# Side-chain swaps in a minibinder against an ester cyclase

The target is an ester cyclase from Halobacteria.

Target sequence: MASASTTRANKELVRRFANEFVNESNYDTAREFLDVDIIDSTPLGETTGREAVVETTKELRTAFPDFVVTPEETVAEKDTVVVRMTQRGTHEGVFMGHEASGNAFEIEAMAFLRLEDGKIAERRVRPDVLGMLRQLGITTLPIA

Starting binder: MTDDELVEIIGKMNQESKAYKKAGMSEDEAVALFEKKNSELLDLASPEDREQHLESFRLMFKNA

Predicted complex (target, then binder):
């Protein structure tokens, strides 16, 4: 069972990860934050391995060069941190087979992160995918 | 189709379009396999929406 100091440290690590690795695109920090065998899951797919997370994050950044996550609320218990966040970006590259529209999105997302030995061992991100697609104007899907 | 079912089929499209492209499938082969593997989920949509999902997959595969 994690102590109060452990949950506080886990929250801080997740905050730094969001800022340094994700928002600042500092991929050199991957070894500091991510377990080598991290399992990373979104509705769009699952990957295994630190390098795969780096690659998928670069792909996201290519599609949305200004992509940013803003943690809104963070709670922690045991080895788990849960974050409610706002995600924003402008569609400037190919995303899910669709050429850049120039449209912006702003959506809510939730993430579960399990930490092990001071590193993220599992991340499960659940963004408002339908809201994002609607805001991007992707009309080839029947998402009313 | 519920929102959860829509998100699920969209996720399948993204994953399978990339995988089938990497495997070197033709466009027609990829669409046929996607339809076969996901028929149960696709059949939850109206016939018109079902066709739209297949066309969306085709586009994603083509551009994968």
């Amino acid at each position: 069972m994690a102590s109060a100091s452990t949950t506080r440290a886990n929250k801080e690590l997740v905050r730094r990860f969001a800022n340094e690795f994700v928002n600042e695109s500092n991929y050199d920090t991957a070894r500091e934050f991510l377990d080598v065998d991290i399992i990373d899951s979104t509705p769009l797919g699952e990957t295994t391995g630190r390098e795969a997370v780096v690659e998928t994050t670069k792909e996201l950044r290519t599609a949305f060069p200004d992509f940013v996550v803003t943690p809104e609320e963070t709670v922690a218990e045991k080895d788990t941190v849960v974050v409610r966040m706002t995600q924003r970006g402008t569609h400037e590259g190919v995303f899910m087979g669709h050429e850049a529209s120039g449209n912006a999105f702003e959506i809510e997302a939730m993430a579960f992160l399990r930490l092990e030995d001071g590193k993220i061992a599992e991340r499960r991100v659940r963004p408002d995918v339908l809201g994002m697609l609607r805001q991007l104007g992707i009309t080839t899907l029947p998402i009313a | 189709m519920t929102d959860d079912e829509l998100v699920e089929i969209i996720g399948k499209m993204n994953q399978e379009s990339k995988a089938y492209k990497k495997a070197g499938m033709s466009e027609d082969e990829a669409v046929a396999l996607f339809e076969k593997k996901n028929s149960e989920l696709l059949d939850l949509a109206s016939p018109e929406d079902r066709e739209q999902h297949l066309e969306s997959f085709r586009l994603m595969f083509k551009n994968a």

Every structure and binding outcome here is a computed prediction, and none comes from an experiment.

## Helices 1 and 3 against the target's loops

With the starting binder as the baseline, what comes of making N14->Q and D49->N together?

The calculation strongly disfavors this candidate. In the baseline, N14 on helix 1 touches target L44 and hydrogen-bonds to its backbone, while D49 on helix 3 rests against target P142. Glutamine's extra carbon could misplace the bonding amide, but the candidate has no reliable modelled position in which to check this.

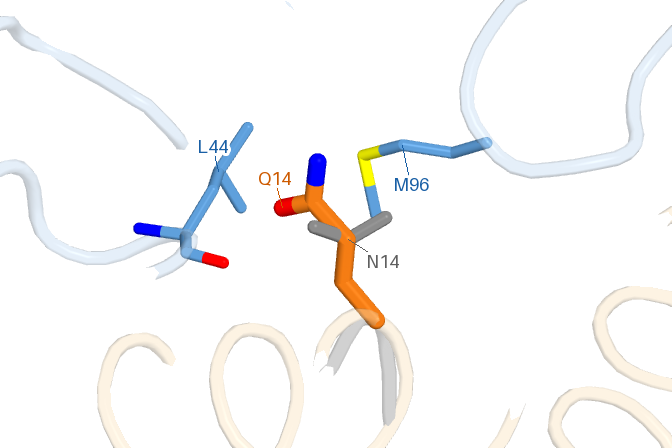
N14->Q is overlaid on the baseline pose, with the old side chain gray, the new one orange, and target L44 and M96 blue. Dashes in these pictures mark polar contacts in a single prediction; only those that persist from model to model count as bonds in the text.

How does the binder fare with D3->L in helix 1 and M60->Y in helix 3?

It is heavily disfavored. D3 originally lies against target L130, and M60 against target M96. The swaps remove a negative charge and replace a flexible chain with a polar-tipped ring. The resulting complex is too uncertain to show which change matters.

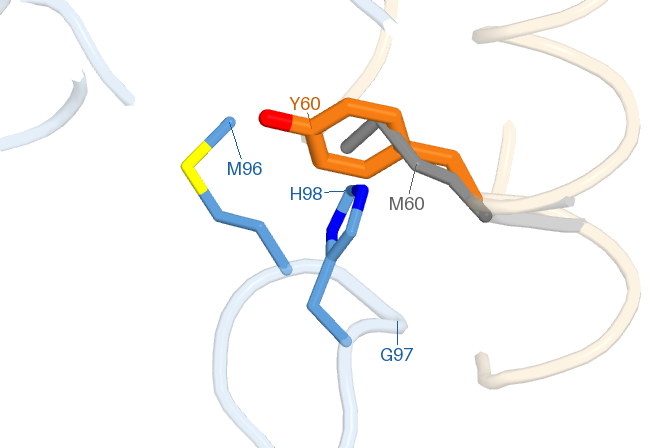
M60->Y is superimposed on the baseline pose beside target M96, G97 and H98.

What if two neighbors on helix 1 change together, L6->M and V7->M?

The calculation disfavors the pair by a wide margin. Both positions still meet target L130, and position 7 keeps target P43. The methionines also reach farther, M6 to target P142 and M7 to target V129, but binder N14 loses its close fit against target L44. The longer chains may shift the helix, so touching more of the target need not mean fitting it better.

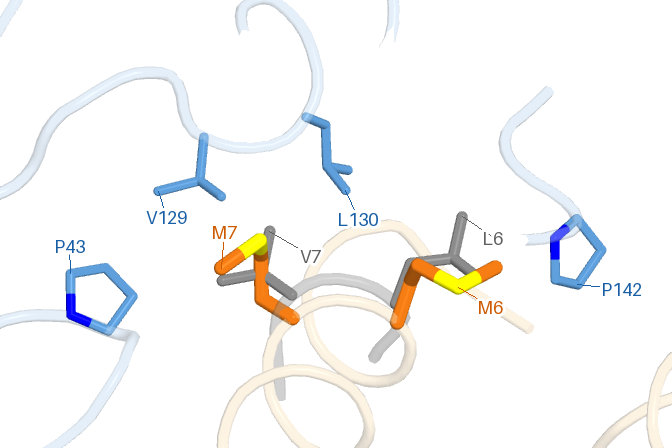
V7->M and L6->M appear with target P43, V129, L130 and P142.

Where does a candidate with K18->N and L59->Q stand?

It is strongly disfavored. In the baseline, K18 on helix 1 forms a salt bridge with target E59, and binder L59 on helix 3 lies against target H98 and T140. Neutral asparagine cannot preserve a charge pair, which is one possible cost, though the candidate cannot be placed with confidence.

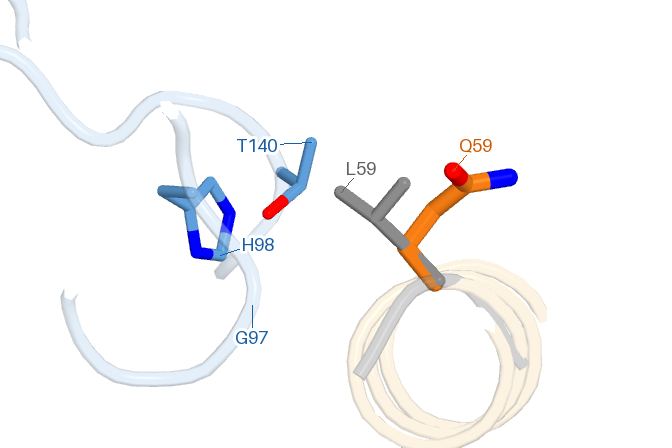
L59->Q is laid onto the baseline pose near target G97, H98 and T140.

What happens when two methionines turn aromatic, through M13->Y and M60->F?

This candidate is sharply disfavored by the calculation. Y13 on helix 1 meets target L141 and F60 on helix 3 meets target M96, just as the methionines do. The contacts do not explain the result, though rigid rings may adapt less well to these surfaces.

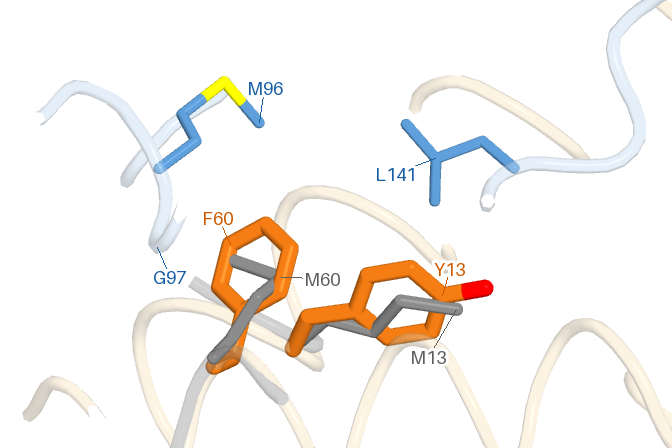
M60->F and M13->Y are shown with target M96, G97 and L141.

How does D3->N perform alongside L59->Q?

The calculation strongly disfavors it. The swaps remove a charge beside target L130 and put a polar group where leucine meets target H98 and T140. No dependable arrangement emerges. L59->Q has now appeared in two disfavored candidates, but never alone, so its own effect remains open.

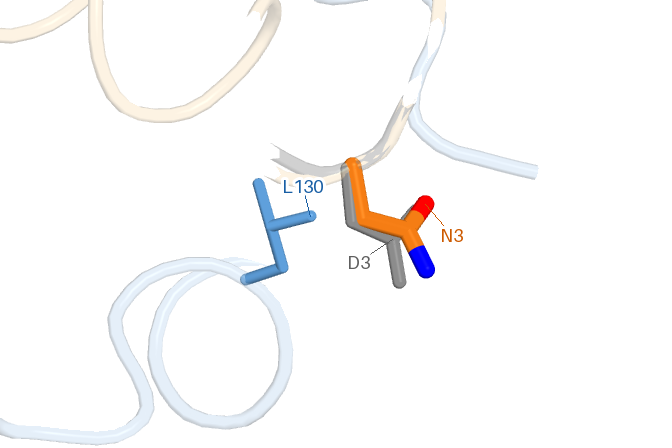
D3->N is overlaid on the baseline pose next to target L130.

What follows from I10->L in helix 1 and N63->H at the end of helix 3?

The pair is disfavored by a large margin. I10 touches target L133 and L141, whereas leucine keeps L141 but trades L133 for target M96. H63 stays against target G97 without the backbone hydrogen bond that N63 makes there. Either the altered branching or the missing bond could account for the drop, which a new contact between binder L59 and target G97 does not offset.

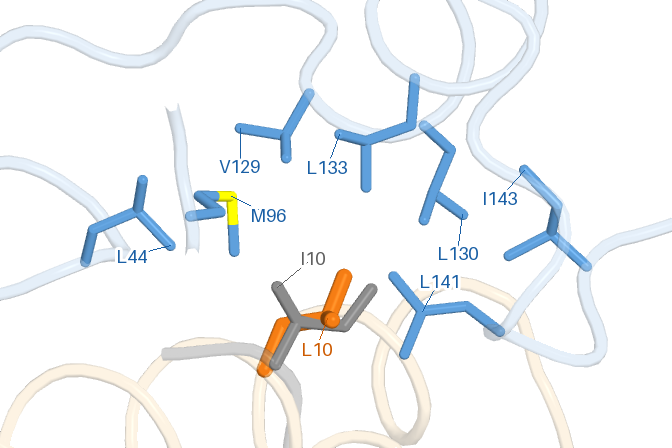
I10->L is shown among target residues including M96, L130, L133 and L141.

Suppose helix 1 takes L6->V and N14->D instead: what is predicted?

The candidate is heavily disfavored. Valine shortens the side chain that reaches target L130. Aspartate has nearly asparagine's shape but lacks its hydrogen-bond donor, which may matter beside the backbone of target L44. Both explanations are tentative because the binder's placement is unresolved.

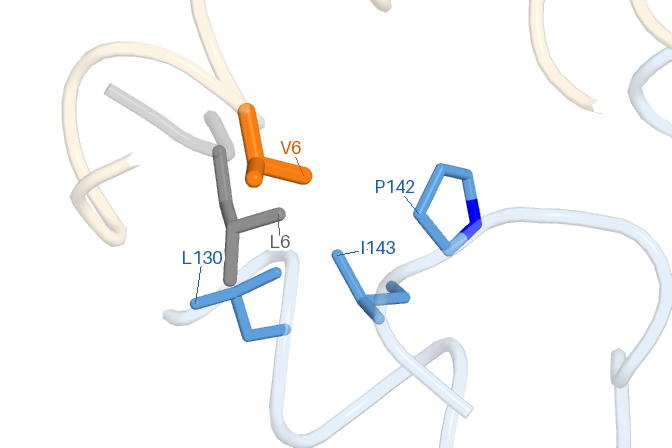
L6->V appears with target L130, P142 and I143.

How does the calculation treat N14->M combined with S56->N?

It strongly disfavors them. Both original residues hydrogen-bond to the target's backbone, N14 at L44 and S56, from helix 3, at T140. Methionine has no equivalent polar group, and asparagine needs more room than serine. Both bonds may suffer, although there is no trustworthy model of the new contacts.

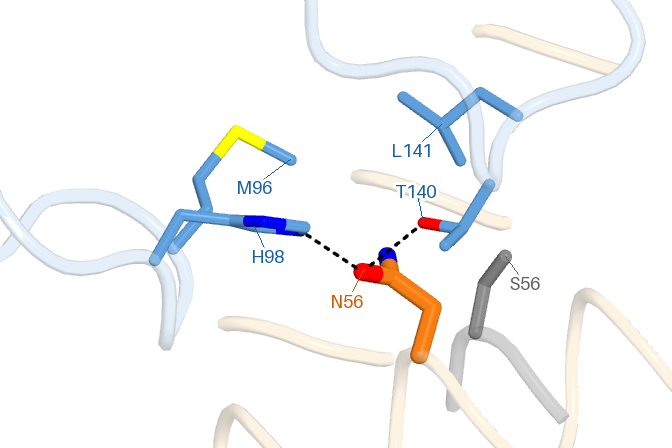
S56->N is shown with target M96, H98, T140 and L141.

## Around the target loop from T139 to I143

What is the effect of L6->I together with L59->Y?

The candidate is disfavored, though less severely than the earlier ones, and the starting binder remains the baseline. Where L6 sits against target L130, I6 only grazes L130, P142 and I143. Y59 keeps target H98 but leaves target T140, and the salt bridge from binder K18 to target E59 disappears. A looser fit is a plausible reading.

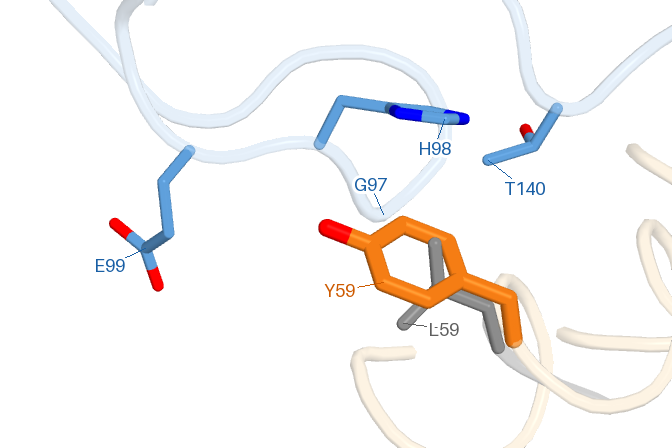
L59->Y appears beside target G97, H98, E99 and T140.

What about H53->F and L59->A, both on helix 3?

This candidate is favored by the calculation and becomes the baseline, carrying both swaps forward. H53 touches only target P142, while F53 spans L141 and P142, and binder Q52 also gains target L141. A59 has no lasting contact with the target. Binder N14 and S56 lose their close fit against target L44 and L141, respectively, but keep their backbone hydrogen bonds. A nonpolar ring plausibly suits the leucine and proline surface, although the gain cannot be assigned to either swap alone.

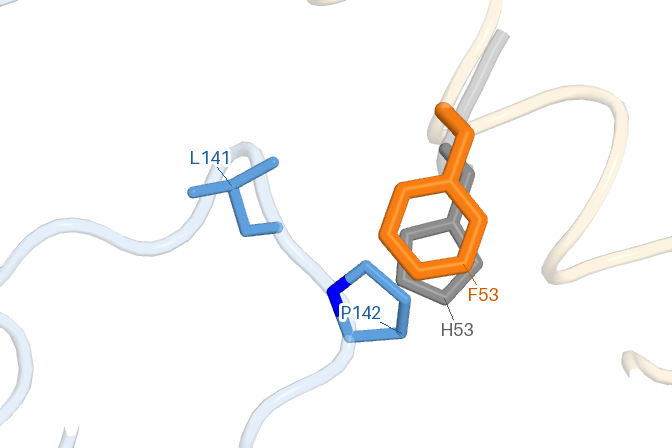
H53->F is shown against target L141 and P142.

From this baseline, where do D49->N and S56->A lead?

They are strongly disfavored. N49 retains target P142, and A56 touches target T140 and L141, but the serine's hydrogen bond to the T140 backbone is gone. Helix 1 also appears to shift: binder D3 and V7 leave target L130, and I10 leaves target L133. New contacts, including a salt bridge from binder D4 to target R126, do not compensate. The serine hydroxyl may help hold the binder in register.

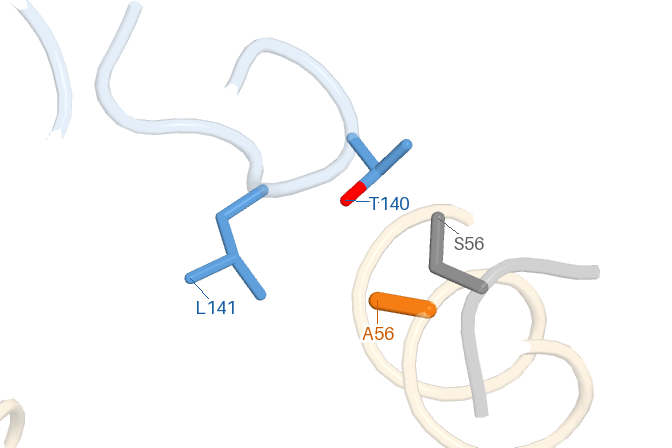
S56->A appears with target T140 and L141.

How do Q15->L in helix 1 and F53->Y in helix 3 compare with the baseline?

The calculation disfavors them heavily. Q15 lies against target L44 and G45, whereas leucine keeps only G45. Y53 still covers target L141 and P142, but its neighbor Q52 loses its hydrogen bonds to the backbone of target T139 and T140. The added hydroxyl may disturb that region, or the swap at 15 may be responsible. Gains from binder L6 to target I143 and binder N14 to target L44 are not enough.

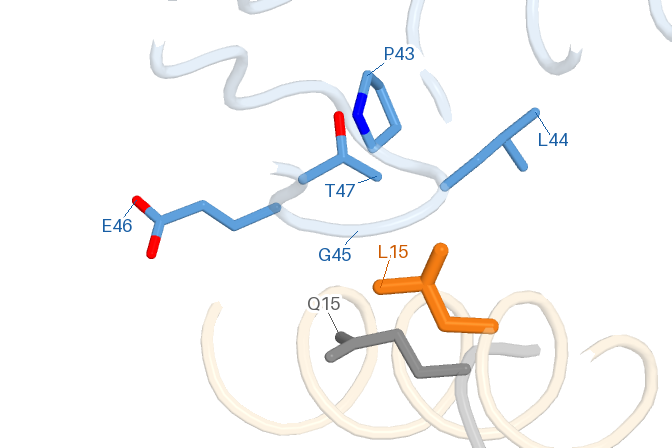
Q15->L is shown along target P43, L44, G45, E46 and T47.

## Helix 1 and the target surface near L44 and L130

What results from placing rings on helix 1 with L6->F and M13->W?

The candidate is strongly disfavored by the calculation. In the baseline, L6 meets target L130 and M13 meets target L141, both nonpolar pairings. The replacements are also hydrophobic but are bulkier and stiffer. Crowding is possible, yet the predicted complex is too uncertain to confirm it.

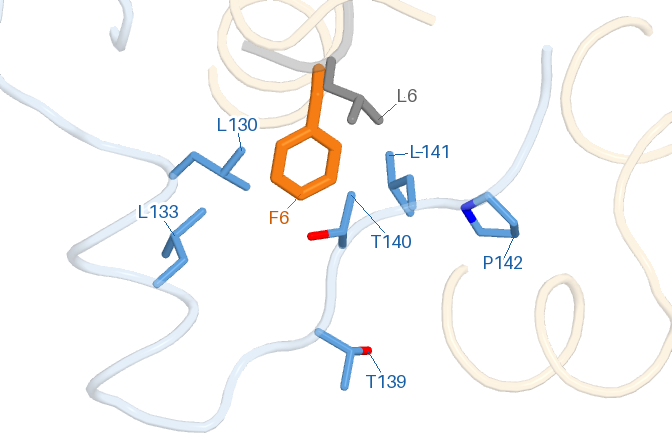
L6->F appears among target residues including L130, L133, L141 and P142.

And if two helix 1 side chains shrink, through N14->S and Q15->A?

The calculation disfavors this pair, though not drastically. S14 touches target L44 but lacks asparagine's hydrogen bond to its backbone. A15 only brushes that leucine and gives up target G45. The shorter side chains seem unable to engage this loop fully.

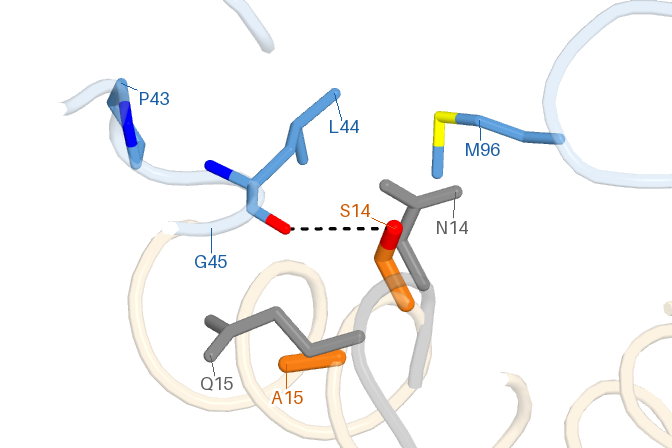
Q15->A and N14->S are shown with target P43, L44, G45 and M96.

What do two glutamates on helix 1, D3->E and A23->E, produce?

They produce a candidate that the calculation favors, and both join the baseline. E3 keeps the contact with target L130 and adds a salt bridge to target R134. Position 23 makes no persistent contact with the target before or after. Glutamate's extra carbon probably brings the charge within reach of the arginine, although an indirect contribution from E23 cannot be excluded.

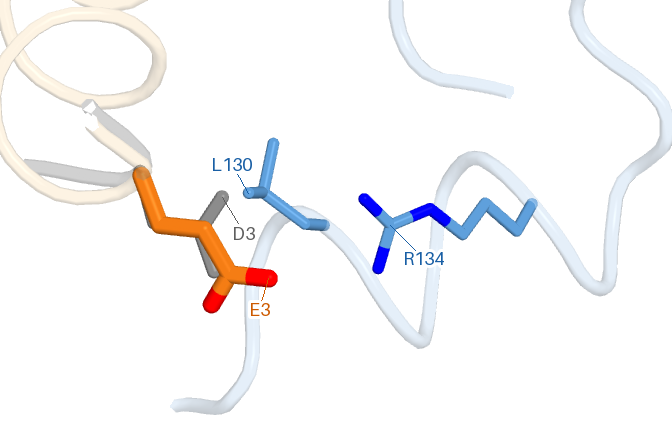
D3->E appears with target L130 and R134.

## Binder position 52 and the target backbone

With those glutamates in place, how do Q15->S and Q52->Y fare?

They are disfavored by a wide margin. In the baseline, Q52 on helix 3 hydrogen-bonds to the backbone of target T139 and T140 and lies along T140, L141 and P142. Tyrosine is unlikely to reproduce that amide's geometry, and serine at 15 has less reach toward target L44 and G45. This reasoning rests on the old contacts, since the candidate finds no convincing position.

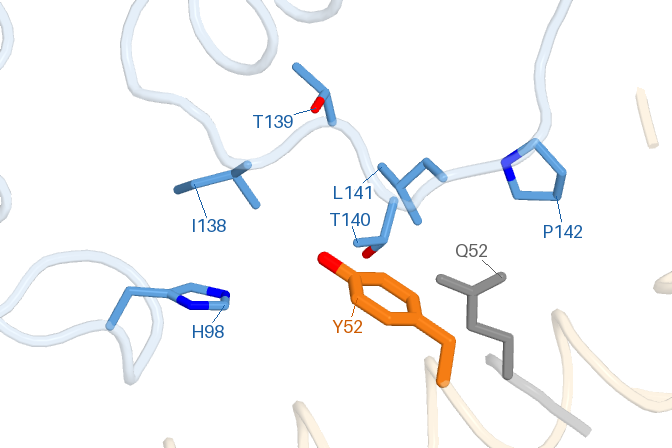
Q52->Y is shown near target residues including T139, T140, L141 and P142.

What does the calculation make of Q52->E paired with S56->A?

It strongly disfavors the candidate, leaving the baseline unchanged. E52 keeps only target P142, losing the backbone bonds to target T139 and T140. A56 touches target T140 and L141 without serine's hydrogen bond, and binder E3 loses its salt bridge to target R134. Neither new side chain can donate a hydrogen bond, which suggests that this loop needs donors from the binder.

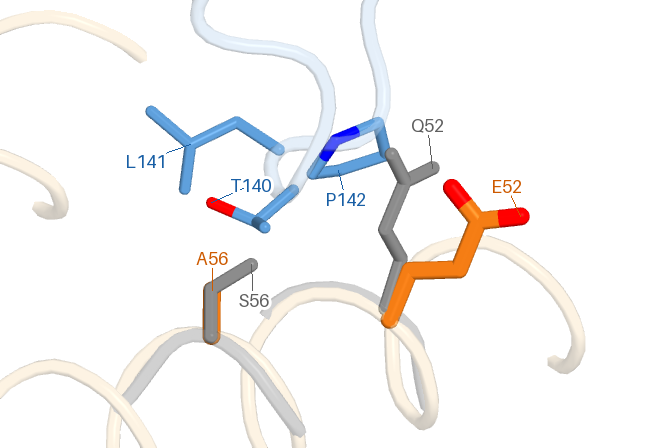
Q52->E and S56->A appear with target T140, L141 and P142, with the old binder overlaid on the new pose.

## The whole interface

The best design carries D3->E, A23->E, H53->F and L59->A. The calculation strongly favors it over the starting binder, and its interface is predicted with confidence.

Final binder: MTEDELVEIIGKMNQESKAYKKEGMSEDEAVALFEKKNSELLDLASPEDREQFLESFRAMFKNA

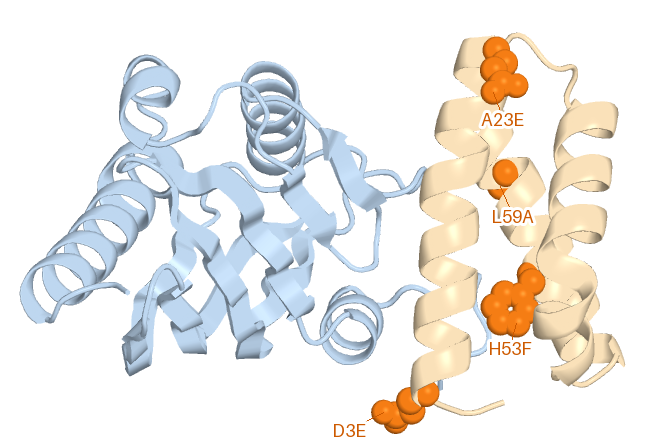
The final complex shows the target in pale blue and the binder in pale orange, with side chains that differ from the start as orange spheres.

The predictions favor nonpolar side chains of well-matched shape over the target's hydrophobic surface. Binder L6, V7, I10 and M13 cover target P43, L130, L133 and L141, while binder M60 meets target M96. Phenylalanine is the preferred residue among those tried at binder position 53, against target L141 and P142.

They also favor polar side chains that bond to the backbone of the target's loops: binder N14 to L44, Q52 to T139 and T140, S56 to T140, and N63 to G97. Binder Q15 beside target L44 and G45, and D49 beside target P142, are retained too. At binder position 3, the preference is for an acid long enough to reach target R134. Position 59 can be small, and the final interface does without the salt bridge from binder K18.

Because every candidate pairs two swaps, lessons about single positions remain inferences. Within that limit, the predictions favor avoiding rings at binder positions 6, 13 and 60, changes of length or branching at 6, 7 and 10, and above all the replacement of side chains that hydrogen-bond to the target's backbone, even by close chemical relatives.